Researcher: A helix-borne methionine, flanked by hydrophobic and charged side chains, marks this site on the antitoxin Xre/MbcA/ParS toxin-binding domain-containing protein from Microbacteriaceae. The binder is a nanobody, numbered sequentially rather than by an antibody scheme.

The target: MNASLLGQDDPGNLVREGLERDTVAVREALRAVWIGPVIDRWLQSSNAFLDGARPIDVLMANDLKSVMDTVGQEVGGGYQ

The starting nanobody: QVQLVESGGGLVQPGGSLRLSCAASGFTLSNYIFNWYRQVPGQGLEWVTSINYDGKTRYADSVKGRFTVSRDNPKSTVSLQMNSLKPEDTGVYYCMAPHHRDYLSLHWGQGTQVTVSS

Computed backbone of the complex, before any changes:
Amino acid sequence: MNASLLGQDDPGNLVREGLERDTVAVREALRAVWIGPVIDRWLQSSNAFLDGARPIDVLMANDLKSVMDTVGQEVGGGYQ
Amino acid sequence: QVQLVESGGGLVQPGGSLRLSCAASGFTLSNYIFNWYRQVPGQGLEWVTSINYDGKTRYADSVKGRFTVSRDNPKSTVSLQMNSLKPEDTGVYYCMAPHHRDYLSLHWGQGTQVTVSS
């Protein structure tokens, strides 16, 4: 991404802003069961429901749905 | 300081191959995940592939089986081998590395142009 692009429509900023929104949504869903430091560790840890990917990496691939489905497994107790 | 520089882009015919490189400086590669994104004309940035610090990879469905990402931590490079190229693969390819402790601190390269045309 060109560092001289300072507009609101900078494609790199759009990626960052989307990741920010998605991360907030995931954190809010997990606060029902975990404190912040545990959520942060979960986001950075390989996850079997995501084929070994880290949830944060799946969010970077613009796949919030897969991460939220995985959150449902964590909140729901795991046999679903 | 932290810099990512892409290279290897060019003009290629459909069915051809290109190998892109992303040279990284100013950080310890083994602590970072690397991503390739592309900007296709008329569209926003599209995630293409990721390679984790342990070497595990993920690919967008549109490139699975045709693209292979790899990393060479001693040489501070990440590579993208692109085979069976299609006109739809035309775009500017960027490598990106998020900071390990601050995922919103994204380090982007300047991009390299790939054009697939007869």

Modeller: All structures and effects here come from comparing computed predictions, and none is measured. Initially, that methionine, target M60, meets P98 and Y103 in the binder's CDR3 loop, while its backbone hydrogen-bonds to binder framework residue Y37.

Researcher: What does P98W do in CDR3?

Modeller: The predicted effect is positive, so this becomes the working design. Proline touches target M60; the broader tryptophan also reaches I56, probably burying more hydrophobic surface. The binder shifts, gaining a hydrogen bond from its H100 backbone to target R54, while its I33, L45 and L104 lose packing against target D57, V15 and L19, respectively.

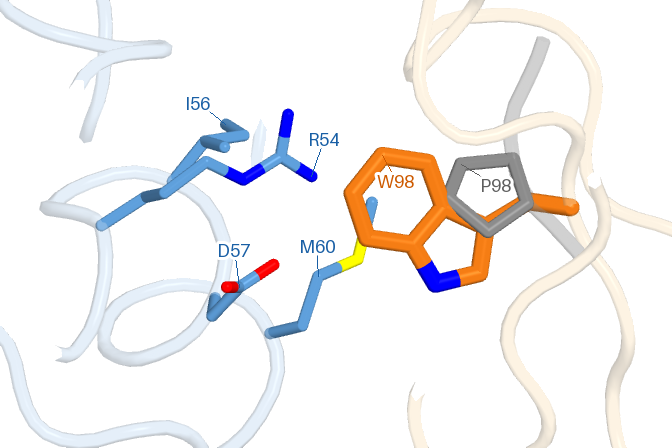
P98W, with the old side chain gray, the new one orange, and target R54, I56, D57 and M60 blue. Each close-up shows one of several predicted models, with close polar atoms joined by dashes; some don't hold up in repeat predictions, and the text doesn't count them.

Researcher: And R58A in CDR2, with W98N?

Modeller: The pair is predicted to be very damaging. Binder R58 only grazes the target beforehand, whereas W98 rests against target I56 and M60. Small, polar asparagine may cover these poorly, but the variant has no reliable placement, and neither substitution is isolated.

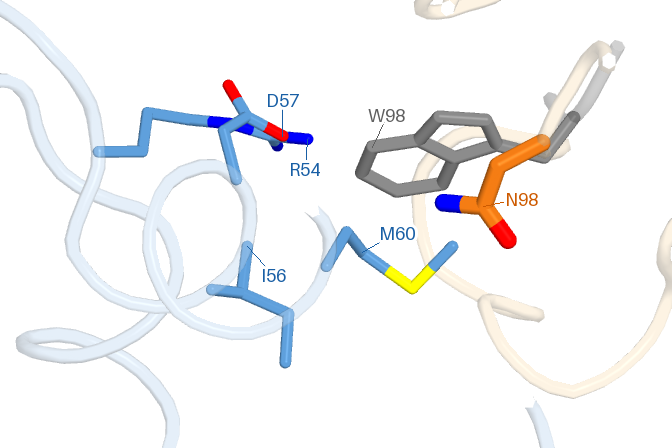
W98N with target R54, I56, D57 and M60.

Researcher: How does Y103K fare?

Modeller: It comes out behind in the prediction. Tyrosine lies against target L19 and I56; lysine keeps L19 but trades I56 for M60. The binder moves, and its Y37 loses the backbone hydrogen bond. A flexible, charged chain may be a poor replacement for the ring.

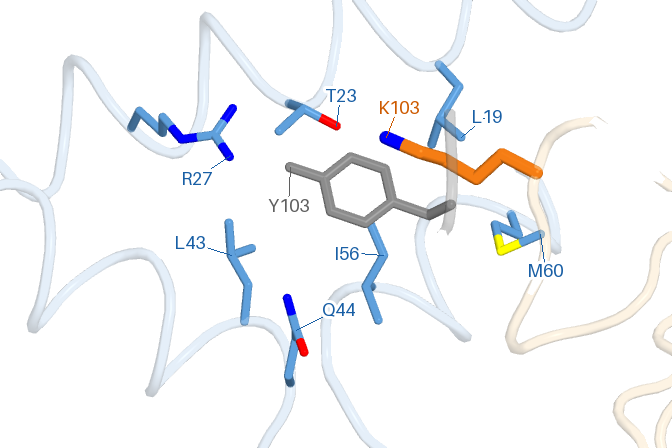
Y103K near target L19, I56 and M60.

Researcher: What about R58Y with L106F in CDR3?

Modeller: Together they are predicted to weaken binding greatly. Binder R58 skims target D57, V58 and A61, and binder L106 skims target V15 and M60. The rings might crowd these edges, though no dependable bound arrangement emerges to show it.

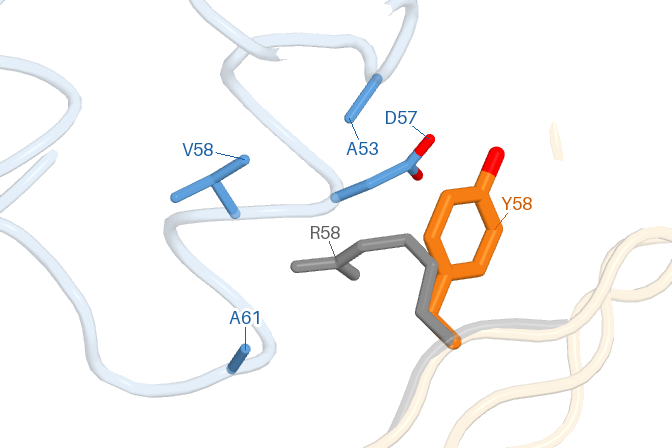
R58Y overlaid on the earlier pose, beside target D57, V58 and A61.

Researcher: And L106Y alone?

Modeller: That variant is predicted to bind more weakly. Tyrosine settles against target R16 and L19, replacing leucine's faint contact with V15 and M60. The added packing does not explain the loss.

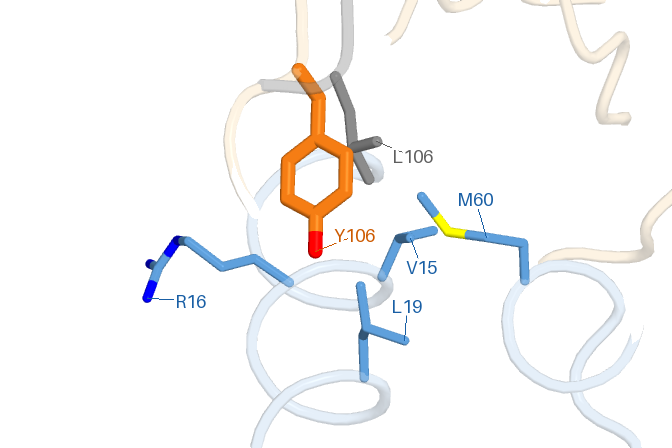
L106Y among target V15, R16, L19 and M60.

Researcher: What happens with R58F plus M96H in CDR3?

Modeller: The predicted effect is strongly negative. Binder R58 loses its charge near target D57, and binder M96, which brushes target M60, becomes more polar. Either could matter, as the variant cannot be placed with confidence.

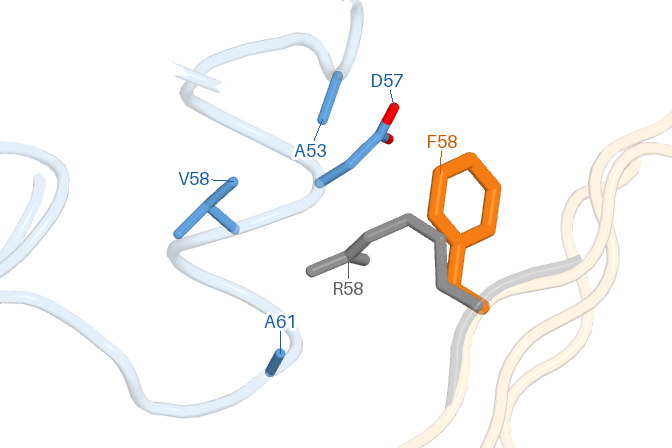
R58F superimposed on the earlier pose, near target D57, V58 and A61.

Researcher: This round combines N35Y in CDR1 with R101T and Y103Q in CDR3.

Modeller: It is predicted to weaken binding. In a shifted pose, Y35 hydrogen-bonds to the target's D57 backbone and meets M60 and A61, where asparagine only grazes M60. However, T101 loses a light touch on target Q44, and Q103 merely skims Q44 and I56. Losing tyrosine's packing on target L19 and I56 may outweigh the gains.

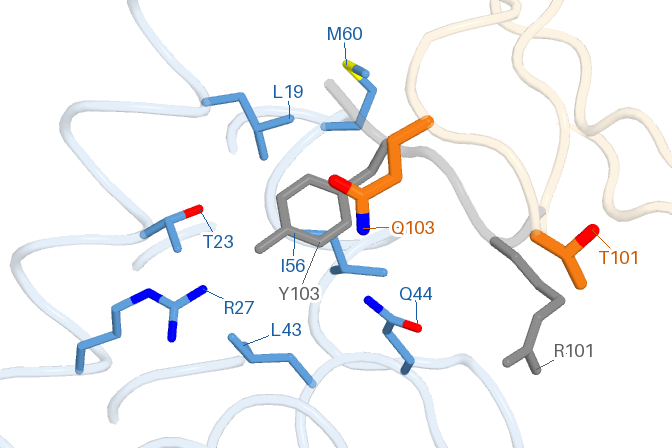
Y103Q and R101T with target L19, Q44 and I56.

Researcher: What of I33V and N35A in CDR1, with R101H?

Modeller: They come out ahead in the prediction and join the working design. Their own contacts change little: position 33 still brushes target R54 and D57, 101 still brushes Q44, and 35 loses a faint touch on M60. Elsewhere, binder M96 gains packing against target P11, G12 and V15, while binder W108 leaves V15. No single substitution can take the credit.

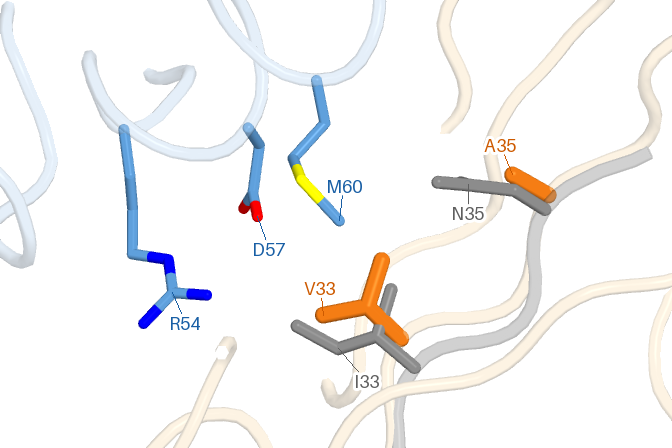
I33V and N35A beside target R54, D57 and M60.

Researcher: How about Y103T?

Modeller: It is predicted to be damaging. Tyrosine spans target L19, Q44 and I56, whereas threonine rests on M60, probably too short to cover the same surface.

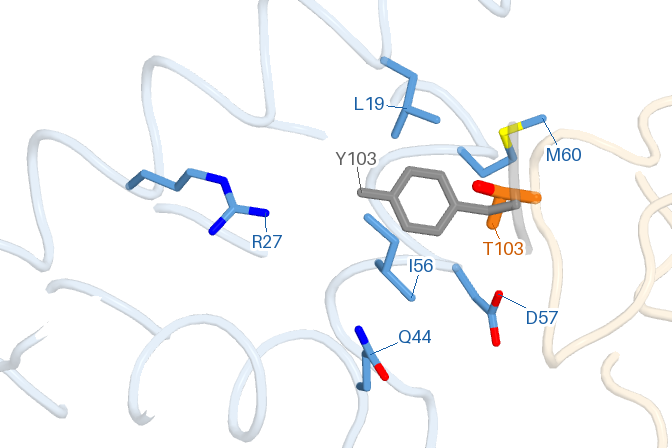
Y103T among target L19, Q44, I56 and M60.

Researcher: And N52K in CDR2, with W98V and L106V?

Modeller: That variant falls far behind in the prediction and has no trustworthy pose. In the working design, W98 hydrogen-bonds to target D57 and covers M60, L106 meets target G12 and V15, and N52 grazes target D57. Valine's side chain cannot make that hydrogen bond, one possible cause among several.

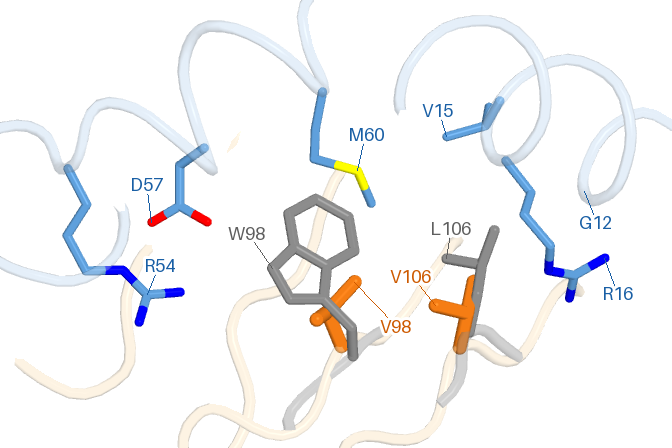
W98V and L106V laid over the earlier pose, with target G12, V15, D57 and M60.

Researcher: What follows from A35N with W98Y?

Modeller: The pair is predicted to strengthen binding and is carried forward. Tyrosine, also an aromatic hydrogen-bond donor, preserves the contacts with target D57 and M60. Position 35 has no lasting contact either way. Binder W108 regains target V15 as binder M96 loses its packing, but the contacts do not clearly explain the gain.

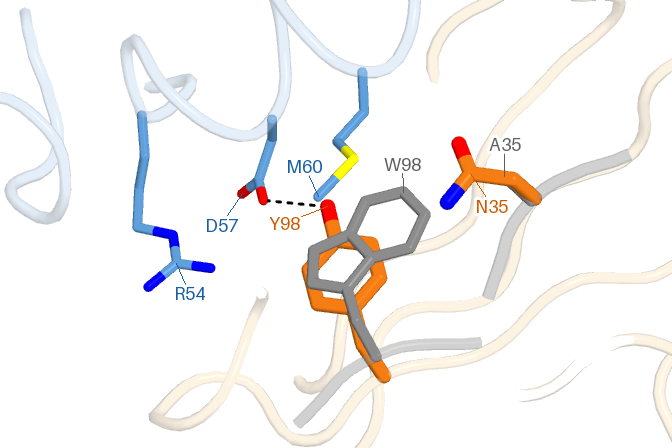
W98Y and A35N near target R54, D57 and M60.

Researcher: What about Y103V with L106F?

Modeller: This variant is predicted to bind far more weakly. Valine only skims the surface where tyrosine presses against target Q44, I56 and M60. Phenylalanine makes fuller contact than leucine, meeting target G12, V15, R16 and M60, but the binder shifts and its R58 loses a hydrogen bond to the target's D57 backbone. Bulk at 106 apparently cannot replace the ring at 103.

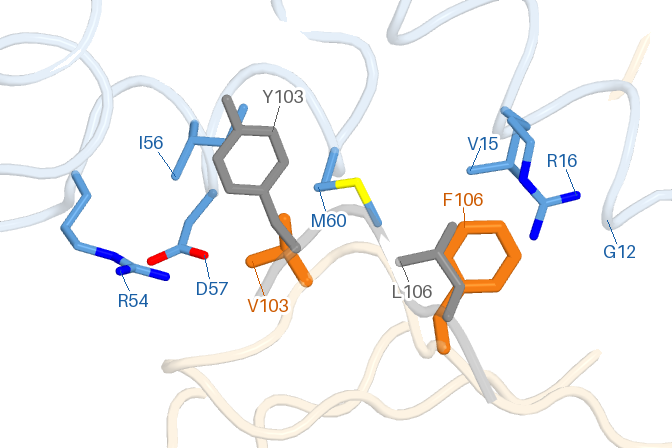
Y103V and L106F with target V15, R16, I56 and M60.

Researcher: And Y53L with R58K, both in CDR2?

Modeller: Their predicted effect is negative. Position 53 makes no stable contact before or after. Lysine exchanges arginine's hold on the target's D57 backbone and V58 for packing on A61 and a salt bridge to D63, suggesting that positive charge alone may not suffice.

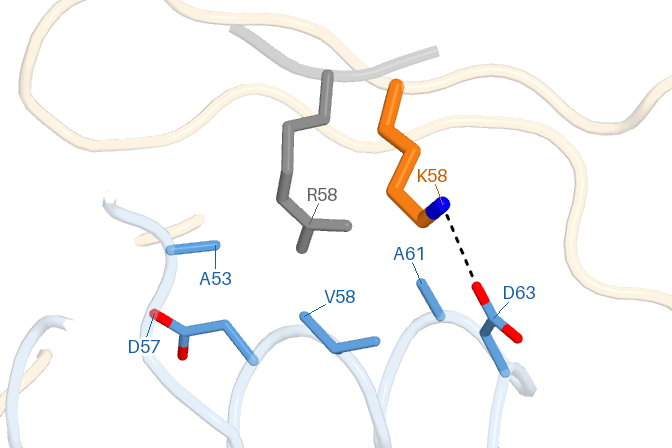
R58K beside target D57, V58, A61 and D63.

Researcher: What does the reversal V33I do?

Modeller: It is predicted to be advantageous and enters the working design. Both side chains only brush target R54 and D57, so the contacts leave the gain unexplained.

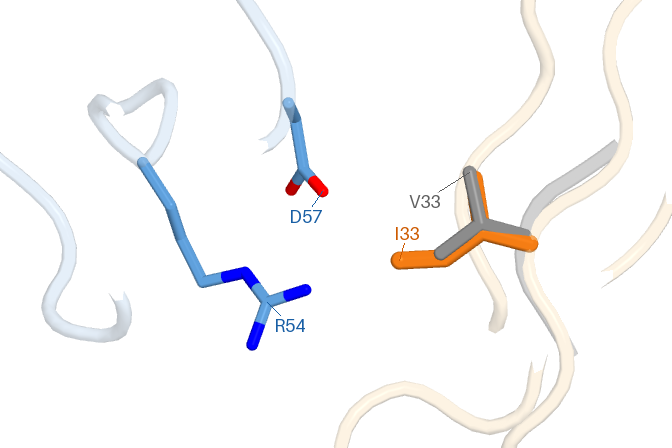
V33I next to target R54 and D57.

Researcher: And Y98Q?

Modeller: It is predicted to be severely damaging. Tyrosine hydrogen-bonds to target D57 and lies against M60; with glutamine, no convincing placement emerges. Glutamine can also donate hydrogen bonds, so the ring's shape and surface probably matter.

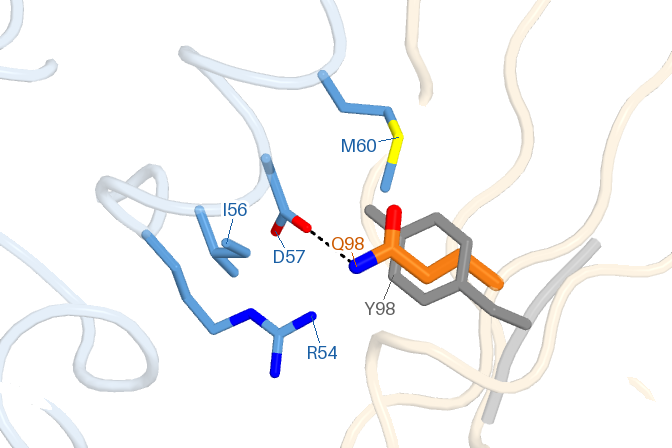
Y98Q with target R54, I56, D57 and M60.

Researcher: How does L106S fare?

Modeller: It is predicted to be tolerated, with essentially no change, and the working design keeps leucine. Serine gives up the contact with target M60, which therefore seems dispensable at this position.

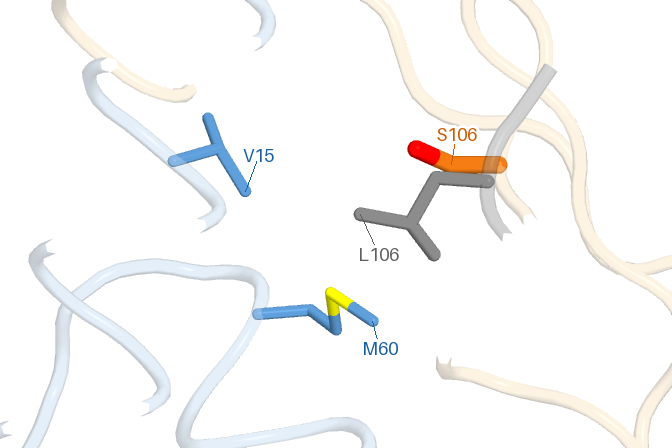
L106S near target V15 and M60.

Researcher: This round has L29F in CDR1, with L104Y and L106E in CDR3.

Modeller: It comes out behind in the prediction. Position 29 remains without steady contact, and Y104 gains only a light touch on target E20. E106 swaps packing on target M60 for a salt bridge to R16. A charge beside hydrophobic surface may be costly, though the substitutions cannot be separated.

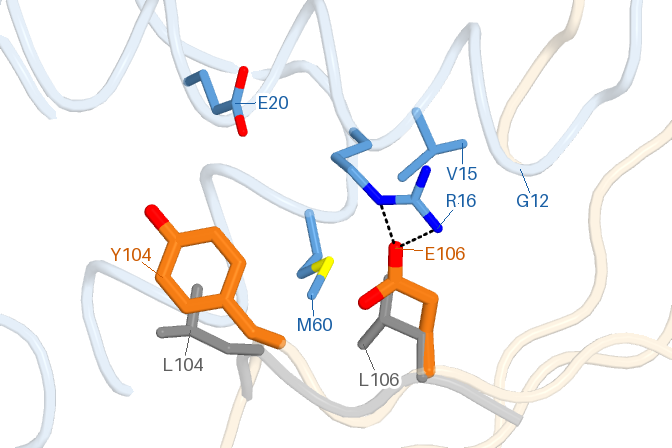
L106E and L104Y with target R16, E20 and M60.

Researcher: What about N31G in CDR1?

Modeller: The predicted effect is neutral, and it is not kept. Neither asparagine nor glycine engages the target consistently.

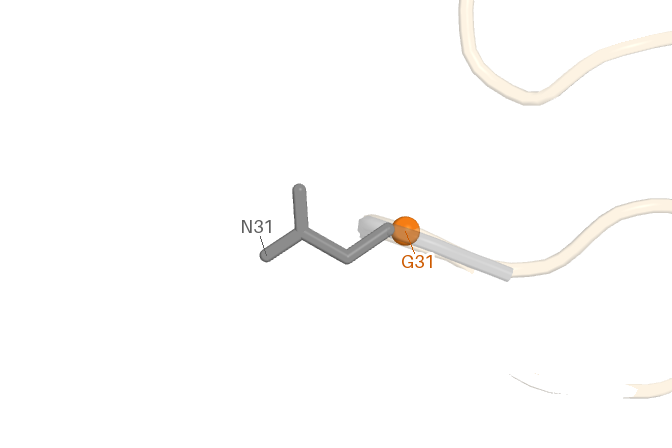
N31G, with no target residue near enough to draw.

Researcher: And Y103R?

Modeller: It is predicted to weaken binding sharply. Tyrosine meets target Q44 and I56; arginine meets I56 and M60 but brings its positive charge close to target R54. Repulsion plausibly adds to the cost of losing the ring.

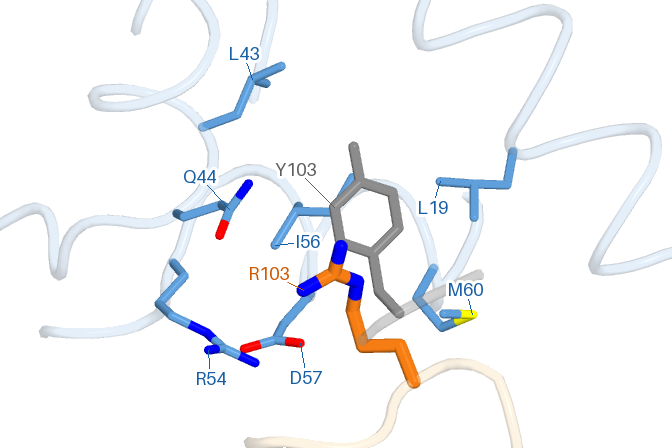
Y103R among target Q44, R54, I56 and M60.

Researcher: Which design is best overall?

Modeller: The working design after V33I, which is predicted to bind far more tightly than the start, with a confidently modelled interface. Its net substitutions are P98Y and R101H.

Its sequence: QVQLVESGGGLVQPGGSLRLSCAASGFTLSNYIFNWYRQVPGQGLEWVTSINYDGKTRYADSVKGRFTVSRDNPKSTVSLQMNSLKPEDTGVYYCMAYHHHDYLSLHWGQGTQVTVSS

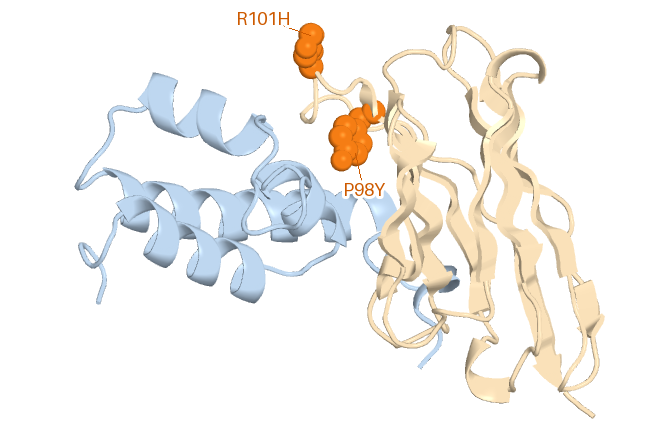
The final complex, with the target pale blue, the binder pale orange and side chains differing from the start as orange spheres.

Researcher: What does this target want from a binder?

Modeller: The predictions favor an aromatic hydrogen-bond donor at binder position 98, covering target M60 and reaching D57, and tyrosine at 103, against target Q44 and I56. Around them, binder Y37 and R58 hydrogen-bond to the target backbone, and the binder's H100 backbone bonds to target R54. Large hydrophobic framework residues complete the interface: Y37, L45, Y94 and W108 cover the target's P11, G12 and V15 patch, while binder W47 meets target A61.

They also favor isoleucine over valine at 33, and keeping arginine at 58, although it is never changed alone. Position 106 accepts leucine or serine, whereas variants with a ring or glutamate there fall behind. Above all, the predictions argue against non-aromatic side chains at 98 or 103, including a positive charge at 103 that approaches target R54.